The target is a putative quinol monooxygenase from Phenylobacterium sp.

Target sequence: MAVIGLAVLLPSAEGRDAVMKALRDAVPKFHAEAGCELYALHESGDEIVIIEKFTDTASLDLHASGEALKAMRRAMKGLVEVKRSEVLNPLPIGGDAGVL

Starting minibinder: VVRQLSGLVQKLKAAKTAAERKRLLDQIAAVHEKNRSKSKQASNFKYNLIAAQQYNEDDDDPNADAAIDFLFQTLEKEN

Here is the predicted structure of the unmutated complex.
Amino acid sequence: MAVIGLAVLLPSAEGRDAVMKALRDAVPKFHAEAGCELYALHESGDEIVIIEKFTDTASLDLHASGEALKAMRRAMKGLVEVKRSEVLNPLPIGGDAGVL
Amino acid sequence: VVRQLSGLVQKLKAAKTAAERKRLLDQIAAVHEKNRSKSKQASNFKYNLIAAQQYNEDDDDPNADAAIDFLFQTLEKEN
Repeated sequence: MAVIGLAVLLPSAEGRDAVMKALRDAVPKFHAEAGCELYALHESGDEIVIIEKFTDTASLDLHASGEALKAMRRAMKGLVEVKRSEVLNPLPIGGDAGVL
Repeated sequence: VVRQLSGLVQKLKAAKTAAERKRLLDQIAAVHEKNRSKSKQASNFKYNLIAAQQYNEDDDDPNADAAIDFLFQTLEKEN
């Protein structure tokens, strides 16, 4: 069963460009990881909102412990506050249009 | 299991050094892995546990505290 992630990041004003650079460097690597079906960045005010989809829990675990994510977190150290981090259970309604 | 993990996470929130946090995170990981099939929140917990471990490796990263708070919130959601 697909696994959905939600992350909300708040860069400092001074760190925003560096945070965006870290994401630009990391996201293509995440897309190349086995079982990554979606890793999509969004903006809401000063927050960066990330919606993620992985094939299964094994694919999520690979991402969570992977070197690309570790490197990204190190690159963002001191520049970003993690406001929210959750793995979500889908509640599918309405067929294909109700799932990510 | 939830009460055992909750007790360990409470100690983790009170820990004052990265070394103490690492020791407690290792204990939490072992308990969680042994019992993960009994949890509706297992993936949520494991993701944030790994995040806490990674942030804690870089001593003084305040996102370690955020990840620890997310662990506690996940345990509150167990049903």

All structures and binding effects described here are predicted by computer, and none has been measured.

Problem: In round 1, how does the starting binder fare with A51->W, N63->L and K77->Y?

Solution: It suffers a large predicted loss. Originally, binder N63 hydrogen-bonds to the backbone of target V80 and V82, and binder K77 forms a salt bridge with target E86. Neither replacement side chain can do the same, and tryptophan adds bulk near target R73. The variant cannot be placed reliably, so the cause stays uncertain.

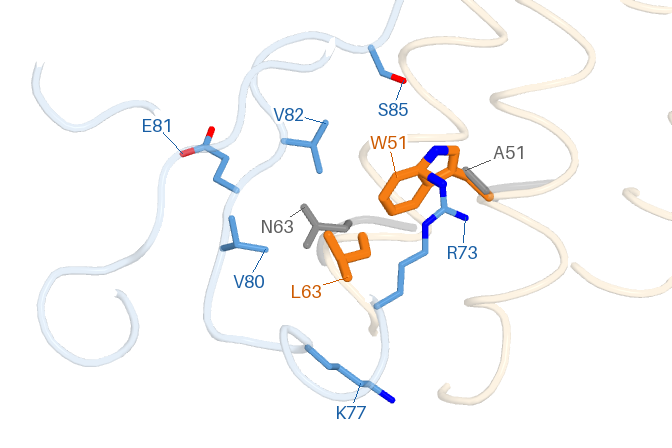
N63->L and A51->W near target R73, V80 and V82, with old side chains gray, new ones orange and target residues blue. Only one of the repeated predictions is pictured each time, with dashes for its possible hydrogen bonds; the text follows the consensus of the predictions, so the two can differ.

Problem: What happens in round 2 with Y47->N, Y55->F and F70->I?

Solution: This is a far poorer predicted binder. In the parent, Y47 rests against target L60, A64 and V87, Y55 against target R73, and F70 along target strand residues V82 to S85. Removing the rings at 47 and 70 may cost broad packing surfaces, but no dependable complex emerges to confirm this.

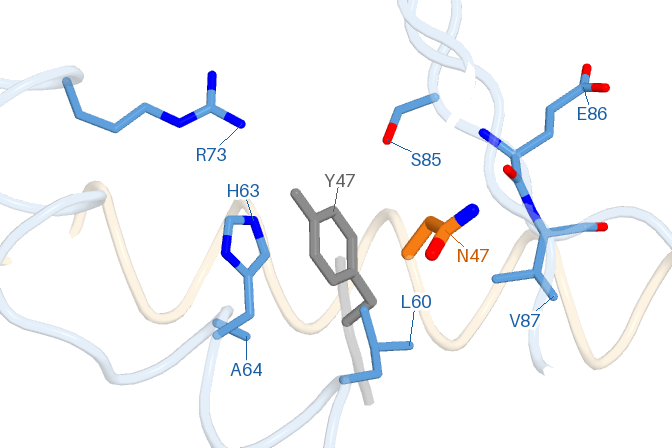
Y47->N near target L60, A64 and V87.

Problem: Round 3 combines Y55->L, D59->N and K77->Y. What follows?

Solution: The predicted loss is large. Binder L55 still meets target R73, but loop residue 59 gives up its backbone hydrogen bond with target K77. Binder Y77 only grazes target E86, ending that salt bridge. These missing polar links may explain the decline.

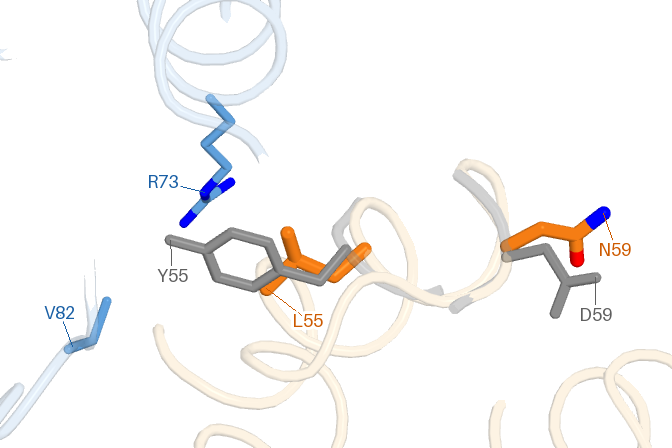
Y55->L and D59->N with target R73 and V82.

Problem: How do K46->Y, I50->V and T74->V affect the binder in round 4?

Solution: They bring a predicted gain, and this design becomes the parent. In the binder's third helix, Y46 trades lysine's salt bridge with target D61 for packing against both D61 and A64. The smaller V50 sits by target S65 instead of A64, while V74 makes no lasting contact. Binder Y47 also reaches target L69, though binder Q54 loses its hydrogen bond to target A64. A ring may cover this helical surface better than lysine, but no mutation is tested alone.

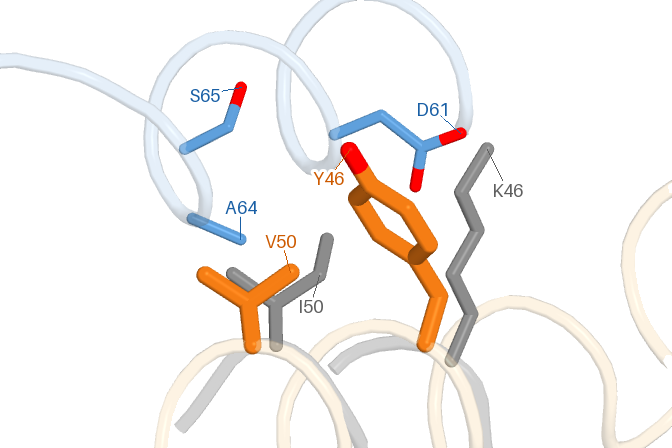
K46->Y and I50->V beside target D61, A64 and S65.

Problem: What do Q10->K, N56->L and K77->R do in round 5?

Solution: They make a poorer predicted binder. Binder positions 10 and 56 stay out of regular contact, and R77 preserves the salt bridge to target E86. Elsewhere, binder K40 loses a backbone hydrogen bond with target N89, and binder Y47 leaves target V87. Contacts at the mutated sites do not explain the result.

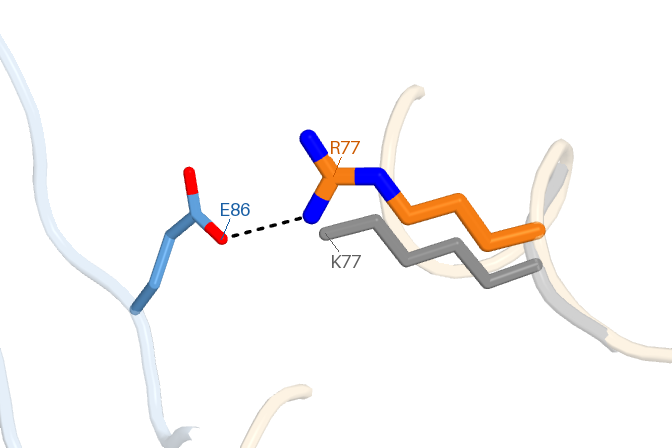
K77->R beside target E86.

Problem: Where do Y46->W, D59->Y and K77->P take the design in round 6?

Solution: The result is a large predicted loss. Binder W46 hydrogen-bonds to target D61 but no longer covers A64. Binder Y59 has a backbone hydrogen bond to target K77 where aspartate had a salt bridge. Proline abandons target E86 and may distort the binder's fourth helix. Binder D58 also loses its pairing with target R74, so weakened charge pairing is a plausible cause.

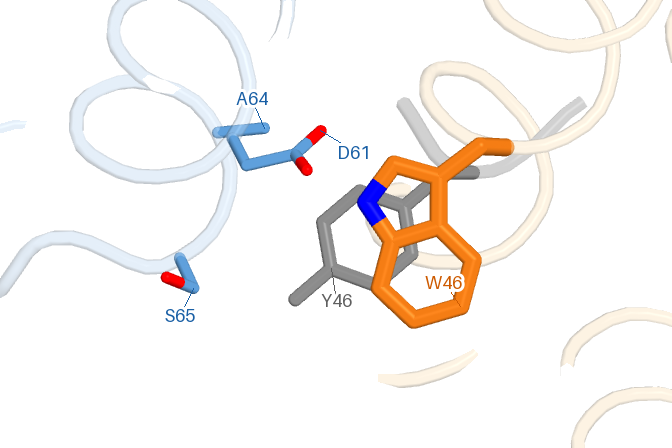
Y46->W near target D61, A64 and S65.

Problem: Round 7 makes N44->Y, Y47->N and N48->F, all in the binder's third helix. How does it fare?

Solution: It is a poorer predicted binder, and it sits differently on the target. Binder Y44 adds a hydrogen bond to target E52 and contact with L60. However, binder N47 keeps target A64 while losing L69 and V87, and F48 leans on target S85 without asparagine's hydrogen bonds. The new contacts apparently cannot offset these losses.

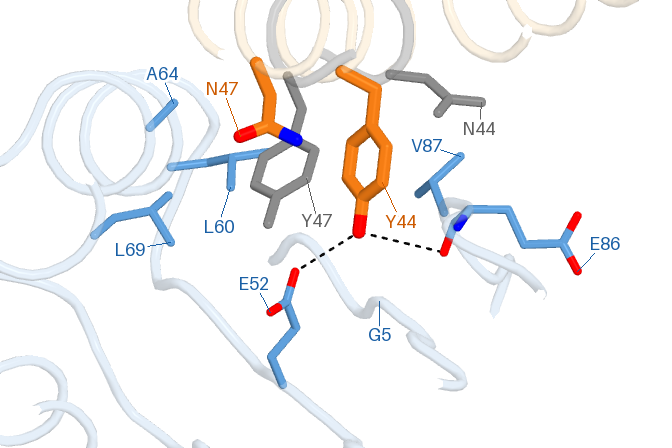
N44->Y and Y47->N among target E52, L60, A64, L69 and V87.

Problem: What comes of R21->K, N48->Q and N63->G in round 8?

Solution: This is a better predicted binder, and it becomes the parent. Binder Q48, longer by one carbon, keeps the hydrogen bonds to target S85 and its backbone. Binder G63 surrenders contact with target V80 and V82, while position 21 remains uninvolved. Elsewhere, binder S43 meets target T57, and binder Q54 gains packing against target R73 and a hydrogen bond to the backbone of target K70. Binder Y47 releases target V87, and binder E57 loses its salt bridge to target K70. The helix may settle more favorably, but the credit cannot be divided.

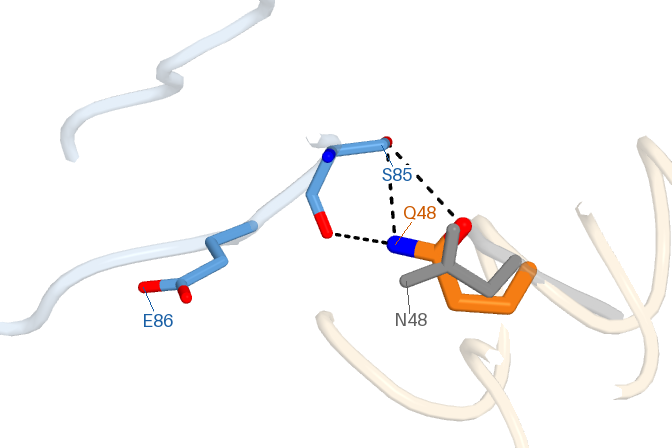
N48->Q beside target S85 and E86.

Problem: In round 9, what is the effect of N44->K, Y46->Q and A51->G?

Solution: A large predicted loss follows. Binder K44 still touches target V87 but drops the hydrogen bond to its backbone and the contact with E86. Binder Q46 scarcely reaches target D61 and leaves A64. Glycine at 51, close to target R73, may also loosen the binder's helix.

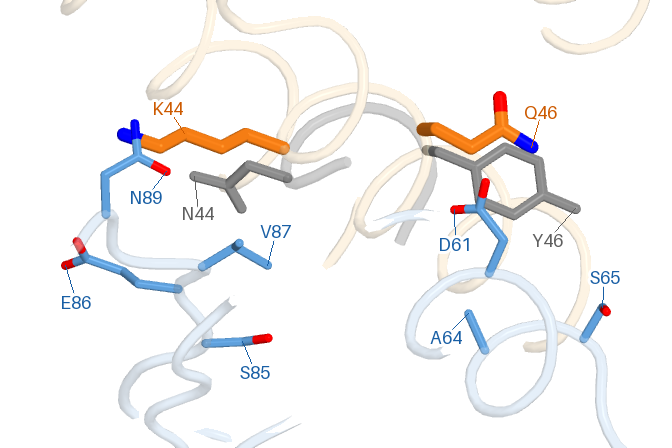
N44->K and Y46->Q with target D61, A64, E86 and V87.

Problem: How does the parent respond to Y46->M, A66->K and F70->W in round 10?

Solution: It shows a predicted loss. Binder K66 forms a new salt bridge with target E81, but M46 loses target A64, and W70 covers target K83 to S85 without V82. Binder N44 also loses its hydrogen bond to target V87. The added charge pair seems insufficient to make up for this.

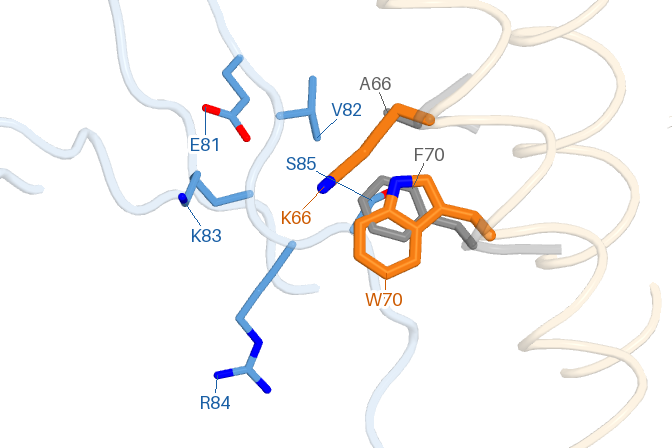
F70->W and A66->K along target E81 to S85.

Problem: Round 11 brings Q41->N, A51->F and K77->E. What is the outcome?

Solution: The variant is a much poorer predicted binder. Binder N41 gains a hydrogen bond to target N89, and F51 presses against target R73. But binder E77 loses the salt bridge to target E86, whose negative charge may now repel it. Binder Y46 and Y47 also slip from target A64 and L69 respectively, perhaps displaced by the bulk at 51.

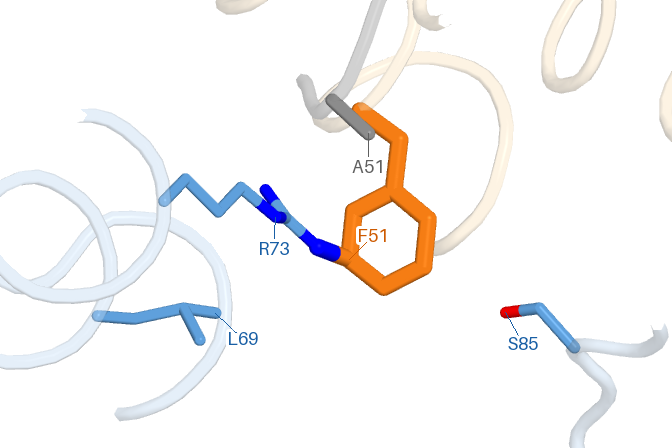
A51->F near target L69, R73 and S85.

Problem: What happens with R36->I, Y47->L and Y55->W in round 12?

Solution: The predicted loss is large, and no trustworthy binding arrangement is found. In the parent, R36 pairs with target D61, Y47 lies against target A64 and L69, and Y55 against target R73. Isoleucine cannot supply that charge, and the other mutations reshape packing surfaces, so any of them could contribute.

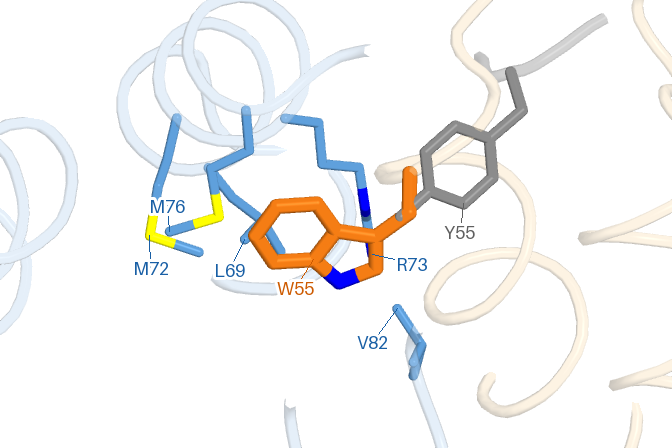
Y55->W, overlaid on the parent's pose, near target L69, M72, R73 and M76.

Problem: How do Y46->L, Q48->L and F70->A perform in round 13?

Solution: They give a far poorer predicted binder. Binder L46 retains target D61 but not A64, L48 cannot form the side-chain hydrogen bonds to target S85, and A70 falls short of the strand that phenylalanine covered. This suggests that being hydrophobic is not enough at these sites, where reach and hydrogen bonding also count.

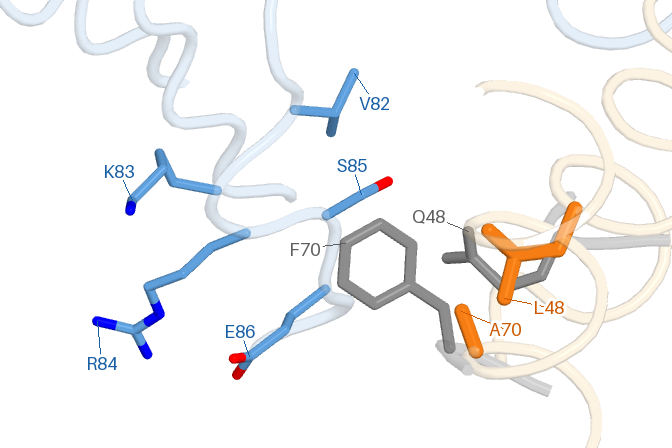
F70->A and Q48->L along target V82 to E86.

Problem: In round 14, what results from A51->D, D59->W and D60->Y?

Solution: There is a large predicted loss. The parent's loop residues D59 and D60 lie by target K77, and aromatic replacements remove negative charge near that lysine. Aspartate at 51 might seem suited to target R73, but it is a weak helix former. These explanations are tentative because the variant's placement is unresolved.

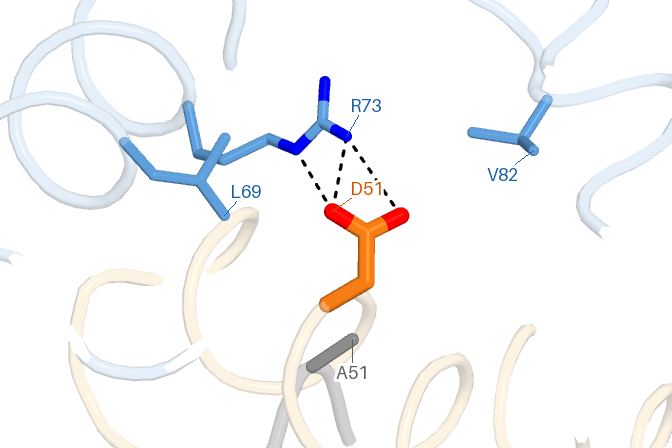
A51->D near target L69, R73 and V82.

Problem: Round 15 introduces S43->T, Q48->K and F70->Q. How does it compare with the parent?

Solution: It is a much poorer predicted binder. Binder T43 maintains contact with target T57. Binder K48 bonds to the backbone of target S85 but no longer to its side chain, and Q70 merely brushes S85. Losing the ring's coverage of the strand probably contributes, as may the retreat of binder Y46 and Y47 from target A64 and L69.

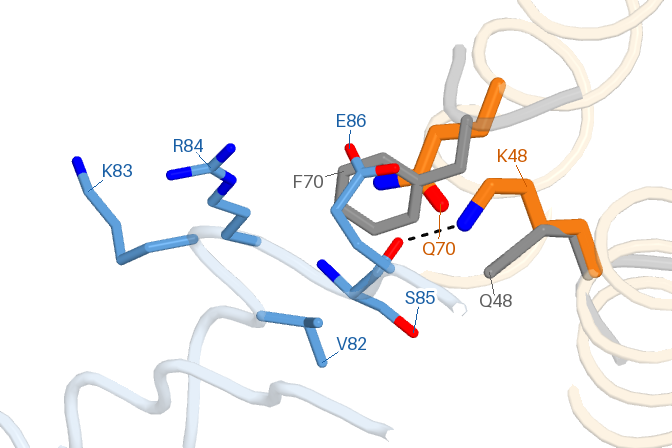
F70->Q and Q48->K beside target V82 to E86.

Problem: What do Q48->N, F70->Y and K77->V produce in round 16?

Solution: They produce a large predicted loss. Binder N48 holds only the backbone of target S85. Binder Y70 hydrogen-bonds to the backbone of target K83 and R84, but its packing narrows to R84, and V77 loses the salt bridge to target E86. Asparagine served at 48 in earlier parents, which makes the other mutations likelier causes.

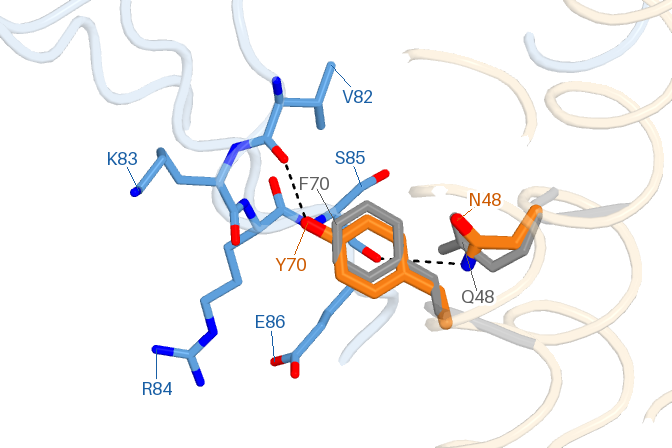
F70->Y and Q48->N next to target V82 to E86.

The best design overall comes from round 8 and carries R21->K, K46->Y, N48->Q, I50->V, N63->G and T74->V. It is a far better predicted binder than the start, with a confidently modelled interface.

Final sequence: VVRQLSGLVQKLKAAKTAAEKKRLLDQIAAVHEKNRSKSKQASNFYYQLVAAQQYNEDDDDPGADAAIDFLFQVLEKEN

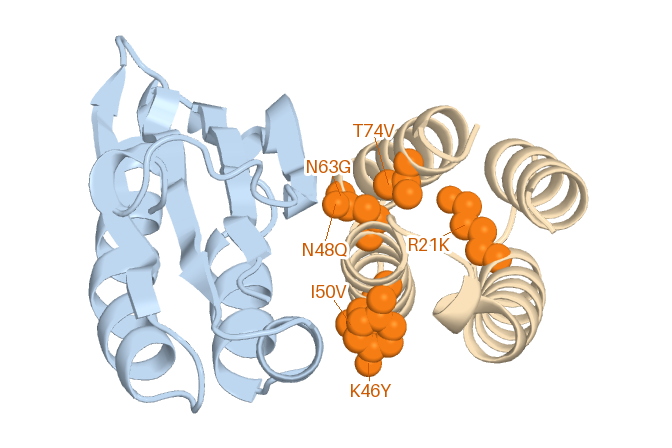
The whole final complex, with the target pale blue, the binder pale orange and side chains that differ from the start as orange spheres.

The predictions favor a binder that spans the target's helices and neighboring strand, although mutations always came in groups, so individual preferences are inferred. On the helical side, they favor tyrosines at binder 46 and 47 over target D61, A64 and L69, with binder Q54 and Y55 at target R73. Along the strand, they favor phenylalanine at binder 70 over target V82 to S85, and amides at binder 44 and 48 that hydrogen-bond to target V87 and S85. Charges complete the interface, with binder R36, D58 and K77 pairing with target D61, R74 and E86 respectively.

The predictions argue against replacing those aromatic residues, even with other rings, and against removing the positive charge at binder 77, changing the small alanine at 51 or stripping the acidic residues from the loop at 59 and 60.